# Mutating a minibinder against a PaaI family thioesterase

Our target was a PaaI family thioesterase from Candidatus Lokiarchaeota.

Target sequence: MSQKFFQDLWPEELSYCFGCGRNNKDGLQIKSYWEGDESLCIWTPKEYLKAGKDILCGGIVATIIDCHCLNTAIAVAYKRETRELGTEPFIPYATGSLRMELKKPIPIQKPIILKAKVDQIQDKKIIVSCLLFSDNILCAKGEIIALRVSKDFWKQ

Starting binder sequence: GEPDYSKMTESEAMFFLENEIKILSNGDAEKIKNPVETAKQLIEFAKSIKDKEARKEFVRYAKVFVLQLNTDGKISEKEAEEFLKELKEVAKQ

Predicted structure:
Amino acid sequence: MSQKFFQDLWPEELSYCFGCGRNNKDGLQIKSYWEGDESLCIWTPKEYLKAGKDILCGGIVATIIDCHCLNTAIAVAYKRETRELGTEPFIPYATGSLRMELKKPIPIQKPIILKAKVDQIQDKKIIVSCLLFSDNILCAKGEIIALRVSKDFWKQ
Amino acid sequence: GEPDYSKMTESEAMFFLENEIKILSNGDAEKIKNPVETAKQLIEFAKSIKDKEARKEFVRYAKVFVLQLNTDGKISEKEAEEFLKELKEVAKQ
């Protein structure tokens, strides 16, 4: 099987997230994938996501960092269990904390690249850090603490 | 017509590739008329980039294009496997 985006492999009924759900037509539908030891997301904002005249809204930046990092944690969890991504039963994680630093304005018209890596795995906790670039300029940093949750957390 | 990557500068090729990815992300995959040929052109263009970091960057975008074409059913699973393998080798040069 060829490599796939992480989000294309999750169960259909768990694919309605505003940030990355492939079945949420009103969402941002970001896509994440492995590139060596880090995960990448390349994404171009839509025009209506601006805060100022031509600057991406900071809340949208938080959303995409959150989703990219959380999906990276799930993908690492599958790898650690020696399971192919998306196989049943799903490995559910939820964001326990999100920390973000906005360093420079992000132009709305240009693609961005998110680069994430797992910094630490401790019991039910996976810590993922993320850098956001626009035109190769570091514009934001993020850190997610992803927490393993119960099998039914996302189902009701 | 259709873009011919073999005749583009690196800046032009990146601009058109970014546009093609945007087309796919908007759900307009039917606007990509020759997806297999476009993927082949991207691989050949990537081989021509001499600067290692510029080549790696171009390959990152080309990979997203191929992954999204496969998600959208515009290329076969076998074609996606081969294109991704070629892109990986080109990035290592």

Every structure and every effect on binding here came from computation, and none was measured.

## Leucine 67 to tyrosine, asparagine 70 to phenylalanine

The binder with these two mutations was predicted to bind far less avidly than the parent sequence. On its third helix, Leu67 had packed against the target's Gln3, Phe5 and Tyr33, while Asn70 hydrogen-bonded to the target's Ser2. Now no reliable pose emerged. The rings may have crowded the interface, but we could not blame either individually.

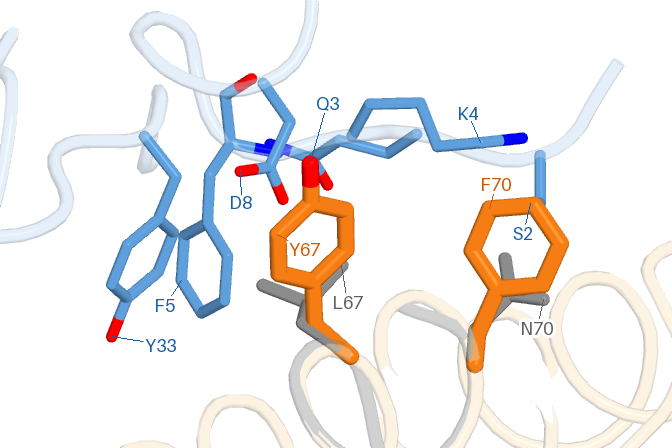
Leucine 67 to tyrosine and asparagine 70 to phenylalanine are overlaid on the earlier pose, old side chains gray and new ones orange, with target Ser2, Gln3, Phe5 and Tyr33 in blue. Throughout, dashed lines are the polar contacts of just the one model drawn; the text goes by what most predictions agree on, which may be fewer bonds.

## Leucine 84 to isoleucine

Carrying isoleucine 84, the binder was impaired in predicted binding. This fourth-helix position only grazed the target, before and after. Yet the binder's Lys63 lost its hold on the target's Gln3, Tyr33 and Trp34, although Asn70 gained a hydrogen bond to the target's Lys4. The effect therefore looked indirect, perhaps arising from altered helix packing.

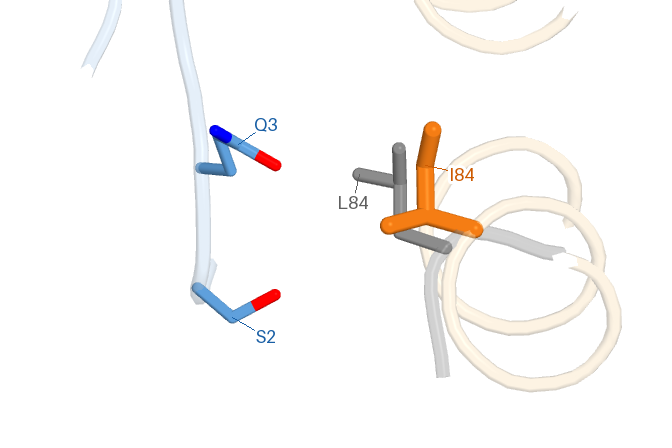
Leucine 84 to isoleucine is shown beside target Ser2 and Gln3.

## Leucine 67 to tryptophan

Tryptophan 67 against the parent sequence: the variant was modelled to bind much more weakly. Leucine's packing on the target's Gln3, Phe5 and Tyr33 gave way to an uncertain pose. This mutation came alone, suggesting that the site could not accommodate so large and rigid a ring.

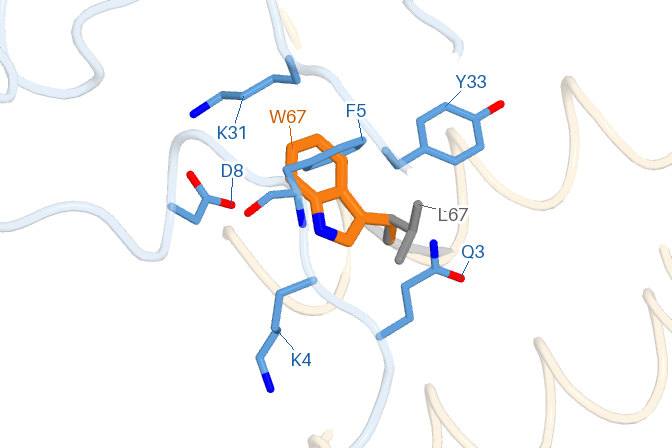
Leucine 67 to tryptophan is overlaid on the earlier pose, near target Gln3, Phe5 and Tyr33.

## Leucine 84 to phenylalanine

Following this mutation, the computed complex was far less stable. Phe84 packed against the target's Gln3, which leucine had only brushed, but the binder's Lys63 again let go of the target's Gln3, Tyr33 and Trp34. Apparently the new contact was a poor trade.

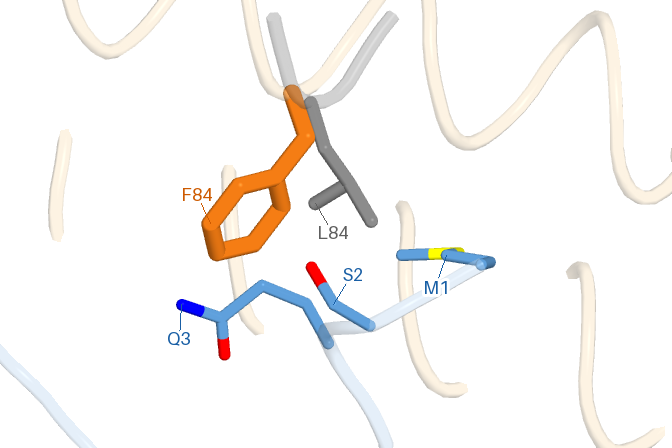
Leucine 84 to phenylalanine is shown with target Met1, Ser2 and Gln3.

## Arginine 60 to lysine, leucine 67 to phenylalanine

With this pair, binding was expected to decrease sharply. The binder's Arg60 had rested on the target's Leu40, near the like charge of its Lys115. Lysine kept that charge, but the design had no dependable pose. Another ring at 67 was a plausible culprit, though not an isolated one.

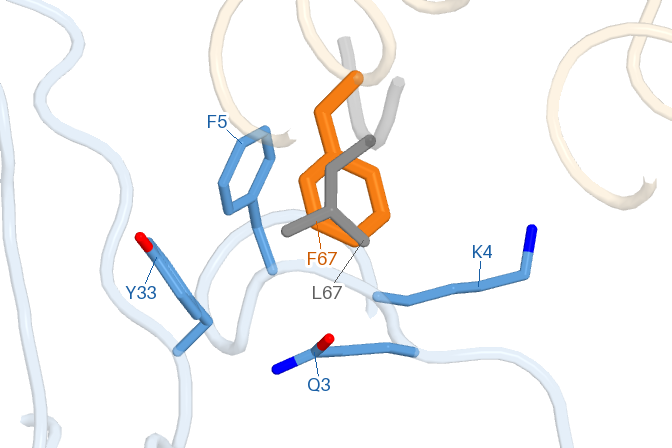
Leucine 67 to phenylalanine is shown with target Gln3, Lys4, Phe5 and Tyr33.

## Asparagine 70 to glycine

For the glycine 70 design, predicted affinity fell. The hydrogen bond to the target's Ser2 disappeared, and glycine may also have loosened the helix. The binder's Leu67 picked up the target's Lys4, but Lys63 lost the target's Gln3, Tyr33 and Trp34.

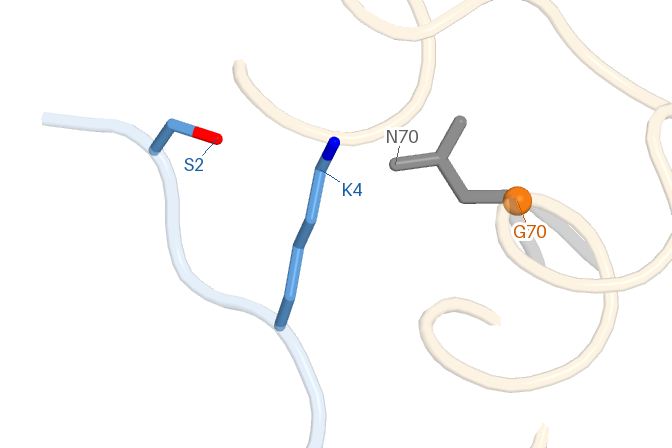
Asparagine 70 to glycine is shown beside target Ser2 and Lys4.

## Glutamate 18 to glutamine, threonine 71 to serine

The binder with both mutations was predicted to bind more avidly, and it became the parent sequence. Gln18, on the first helix, still packed on the target's Pro111, now without a charge. Ser71 kept threonine's hydrogen bond to the target's Asp8, while its packing moved from that aspartate to Phe5. The binder's Arg60 also reached the target's Ile42, although Lys63 lost its bond to the target's Trp34 backbone. Either mutation could have supplied the gain.

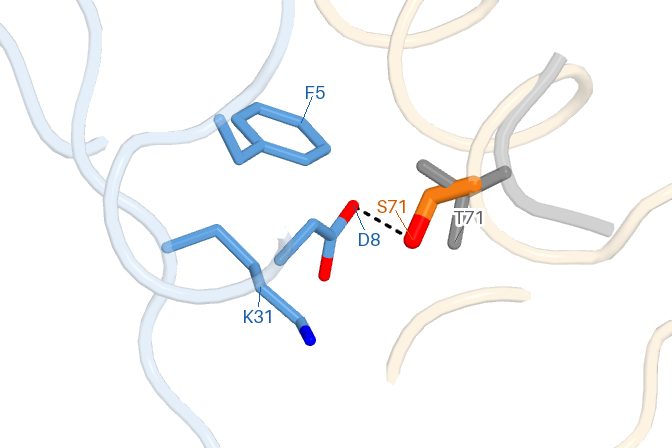
Threonine 71 to serine is shown with target Phe5, Asp8 and Lys31.

## Tyrosine 61 to valine, leucine 84 to serine

Carrying these smaller side chains, the binder was severely impaired in predicted binding, and its placement became uncertain. Its Tyr61 had covered the target's hydrophobic Ile42, Pro111 and Ile113, a patch valine was probably too short to span. But position 84 had already proved sensitive, so serine may have contributed.

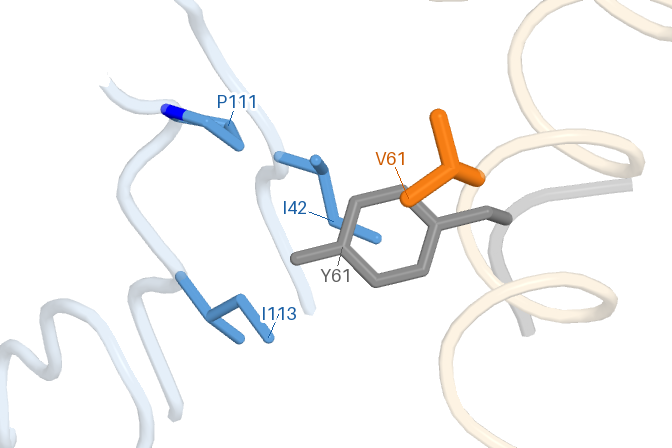
Tyrosine 61 to valine is shown against target Ile42, Pro111 and Ile113.

## Lysine 22 to methionine, glutamate 81 to valine

This design against the parent sequence: it was modelled to bind far more weakly. The binder's Lys22 had packed on the target's Thr44, and Glu81 had lightly touched the target's Met1 and Ser2. Neither replacement held a steady contact. The binder's Arg60 and Lys63 lost contacts too, and new hydrogen bonds from its Asn26 and Asn70 evidently did not compensate.

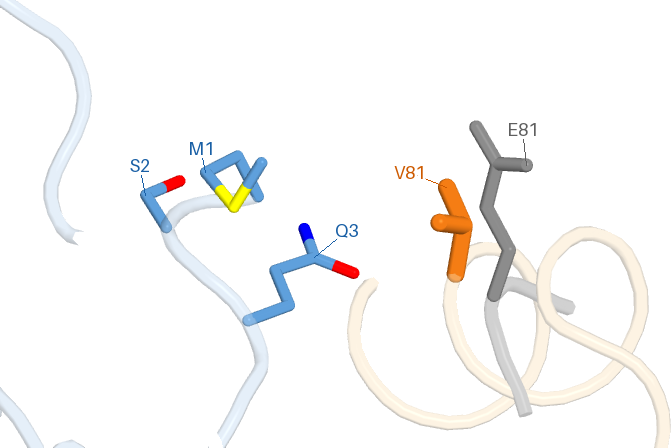
Glutamate 81 to valine is shown near target Met1, Ser2 and Gln3.

## Lysine 63 to alanine, leucine 67 to valine

Following these mutations, the computed complex was much less stable, with no trustworthy pose. The binder's Lys63 had hydrogen-bonded to the target's Gln3, packed on its Tyr33 and formed a salt bridge with its Glu35. Alanine offered neither the reach nor the charge, and valine shortened the neighboring contact at 67, so both may have mattered.

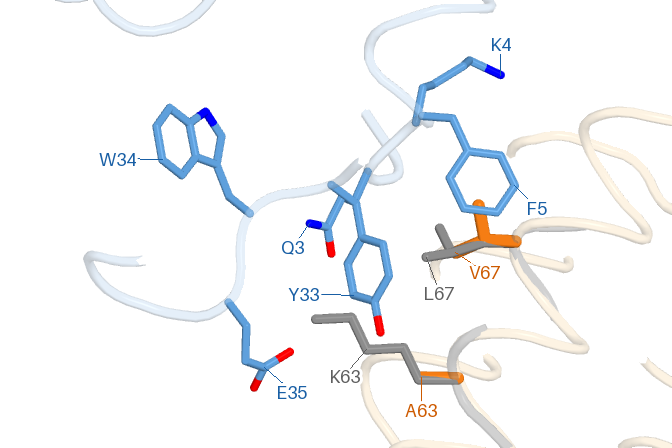
Lysine 63 to alanine and leucine 67 to valine are overlaid on the earlier pose, near target Gln3, Phe5, Tyr33 and Glu35.

## Lysine 22 to arginine, glutamine 68 to methionine

With these two mutations, binding was expected to decrease. Arg22 still packed on the target's Thr44, and Met68, like glutamine, lay against the target's Phe5. The contacts did not explain the loss.

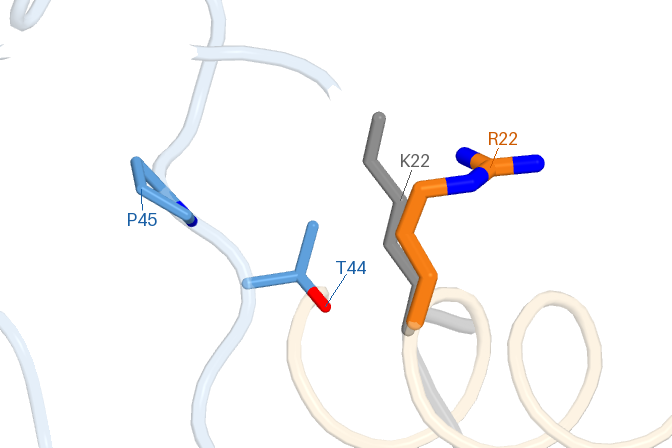
Lysine 22 to arginine is shown beside target Thr44 and Pro45.

## Asparagine 26 to isoleucine, leucine 67 to isoleucine

For this design, predicted affinity fell steeply. Position 26 still only skimmed the target's Lys46. Ile67 kept the target's Gln3 and Phe5 and gained Lys4, but lost Tyr33, while the binder's Arg60 and Lys63 also shed contacts. Branching close to the backbone may have suited position 67 poorly, though isoleucine was not tried there alone.

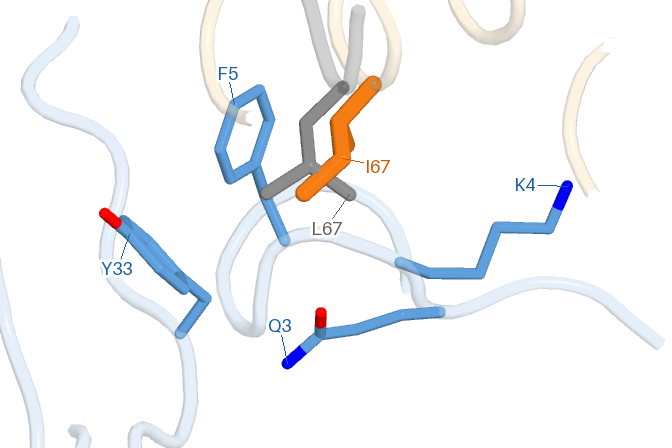
Leucine 67 to isoleucine is shown with target Gln3, Lys4, Phe5 and Tyr33.

## Glutamate 77 to aspartate

The binder with aspartate 77 was predicted to bind about as avidly as the parent sequence, which we retained. The shorter acid lost its hydrogen bonds to the target's Ser2 but kept the salt bridge to Lys4, which also gained a hydrogen bond from the binder's Asn70. Charge seemed more important here than length.

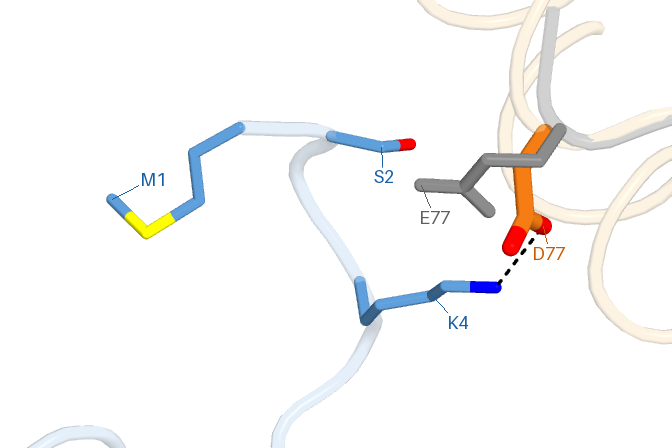
Glutamate 77 to aspartate is shown with target Met1, Ser2 and Lys4.

## Leucine 67 to methionine

Carrying methionine 67, the binder was improved in predicted binding, and this became the parent sequence. Met67 kept the target's Gln3, Phe5 and Tyr33 and added Lys4, although the binder's Ser71 no longer packed on that phenylalanine. A long, flexible, unbranched chain could presumably follow this surface better than rings or branched side chains.

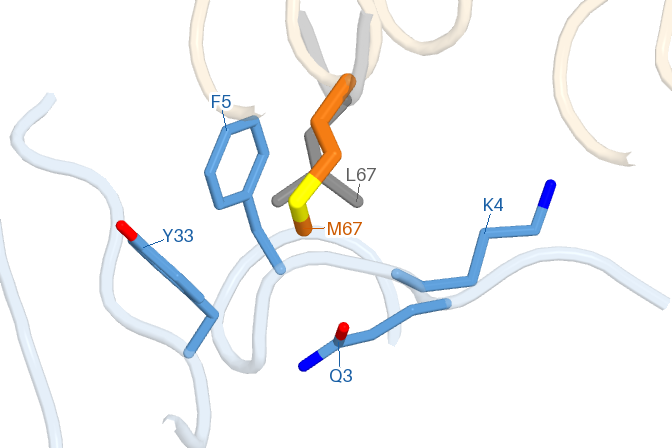
Leucine 67 to methionine is shown with target Gln3, Lys4, Phe5 and Tyr33.

## Glutamate 57 to asparagine, tyrosine 61 to phenylalanine

This pair against the parent sequence: the two were modelled to bind about the same, so we kept the parent. Position 57 lost a faint contact with the target's Asn136. Phe61 still covered the target's Ile42, Pro111 and Ile113, suggesting that tyrosine's hydroxyl was dispensable. The salt bridge to the target's Glu35 passed from the binder's Lys63 to Arg60.

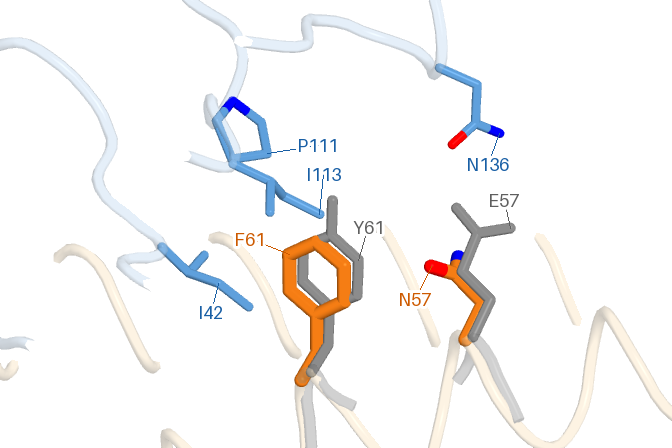
Glutamate 57 to asparagine and tyrosine 61 to phenylalanine are shown with target Ile42, Pro111, Ile113 and Asn136.

## Arginine 60 to leucine, methionine 67 to serine

Following these mutations, the computed complex was far less stable and had no convincing pose. Leucine removed a positive charge near the target's Lys115, but also replaced the long chain lying on its Leu40 and Ile42. Serine was probably too small and polar to stand in for methionine. We could not separate the two effects.

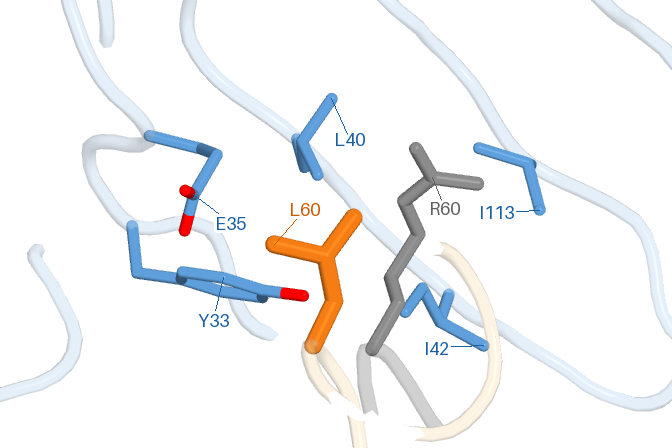
Arginine 60 to leucine is shown with target Glu35, Leu40, Ile42 and Ile113.

## What this target wants from a binder

The best design carried glutamate 18 to glutamine, leucine 67 to methionine and threonine 71 to serine. Its interface was confidently modelled, and it was predicted to bind far better than the starting binder.

Final binder sequence: GEPDYSKMTESEAMFFLQNEIKILSNGDAEKIKNPVETAKQLIEFAKSIKDKEARKEFVRYAKVFVMQLNSDGKISEKEAEEFLKELKEVAKQ

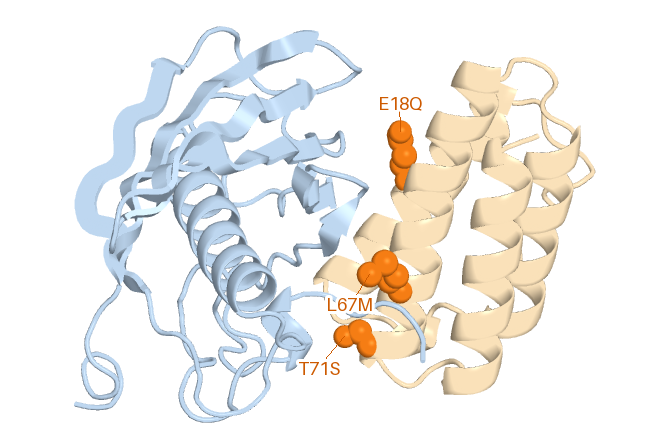
The final complex is shown with the target pale blue, the binder pale orange and the mutated side chains as orange spheres.

The predictions favored an interface carried by the binder's third helix. Position 67 did best with flexible, hydrophobic methionine against the target's Gln3, Lys4, Phe5 and Tyr33. Position 61 appeared to need an aromatic ring over the target's Ile42, Pro111 and Ile113, with the binder's Arg60 and Val64 packing alongside. Long, positive Lys63 linked the target's Gln3, Tyr33 and Glu35, and losing its hold on the first two repeatedly accompanied weaker predicted binding.

Around that center, the predictions favored polar partners: binder Asn70 for the target's Ser2, Ser71 for its Asp8, an acid at 77 for its Lys4, and Glu81 for its Met1 and Ser2 backbone. On the first helix, Gln18 and Lys22 rested on the target's Pro111 and Thr44.

They argued against glycine at 70 and against rings, short side chains or isoleucine at 67, though only tryptophan among those at 67 was tried alone. They also favored keeping the binder's Leu84, which hardly met the target but was never replaced without a predicted loss of binding.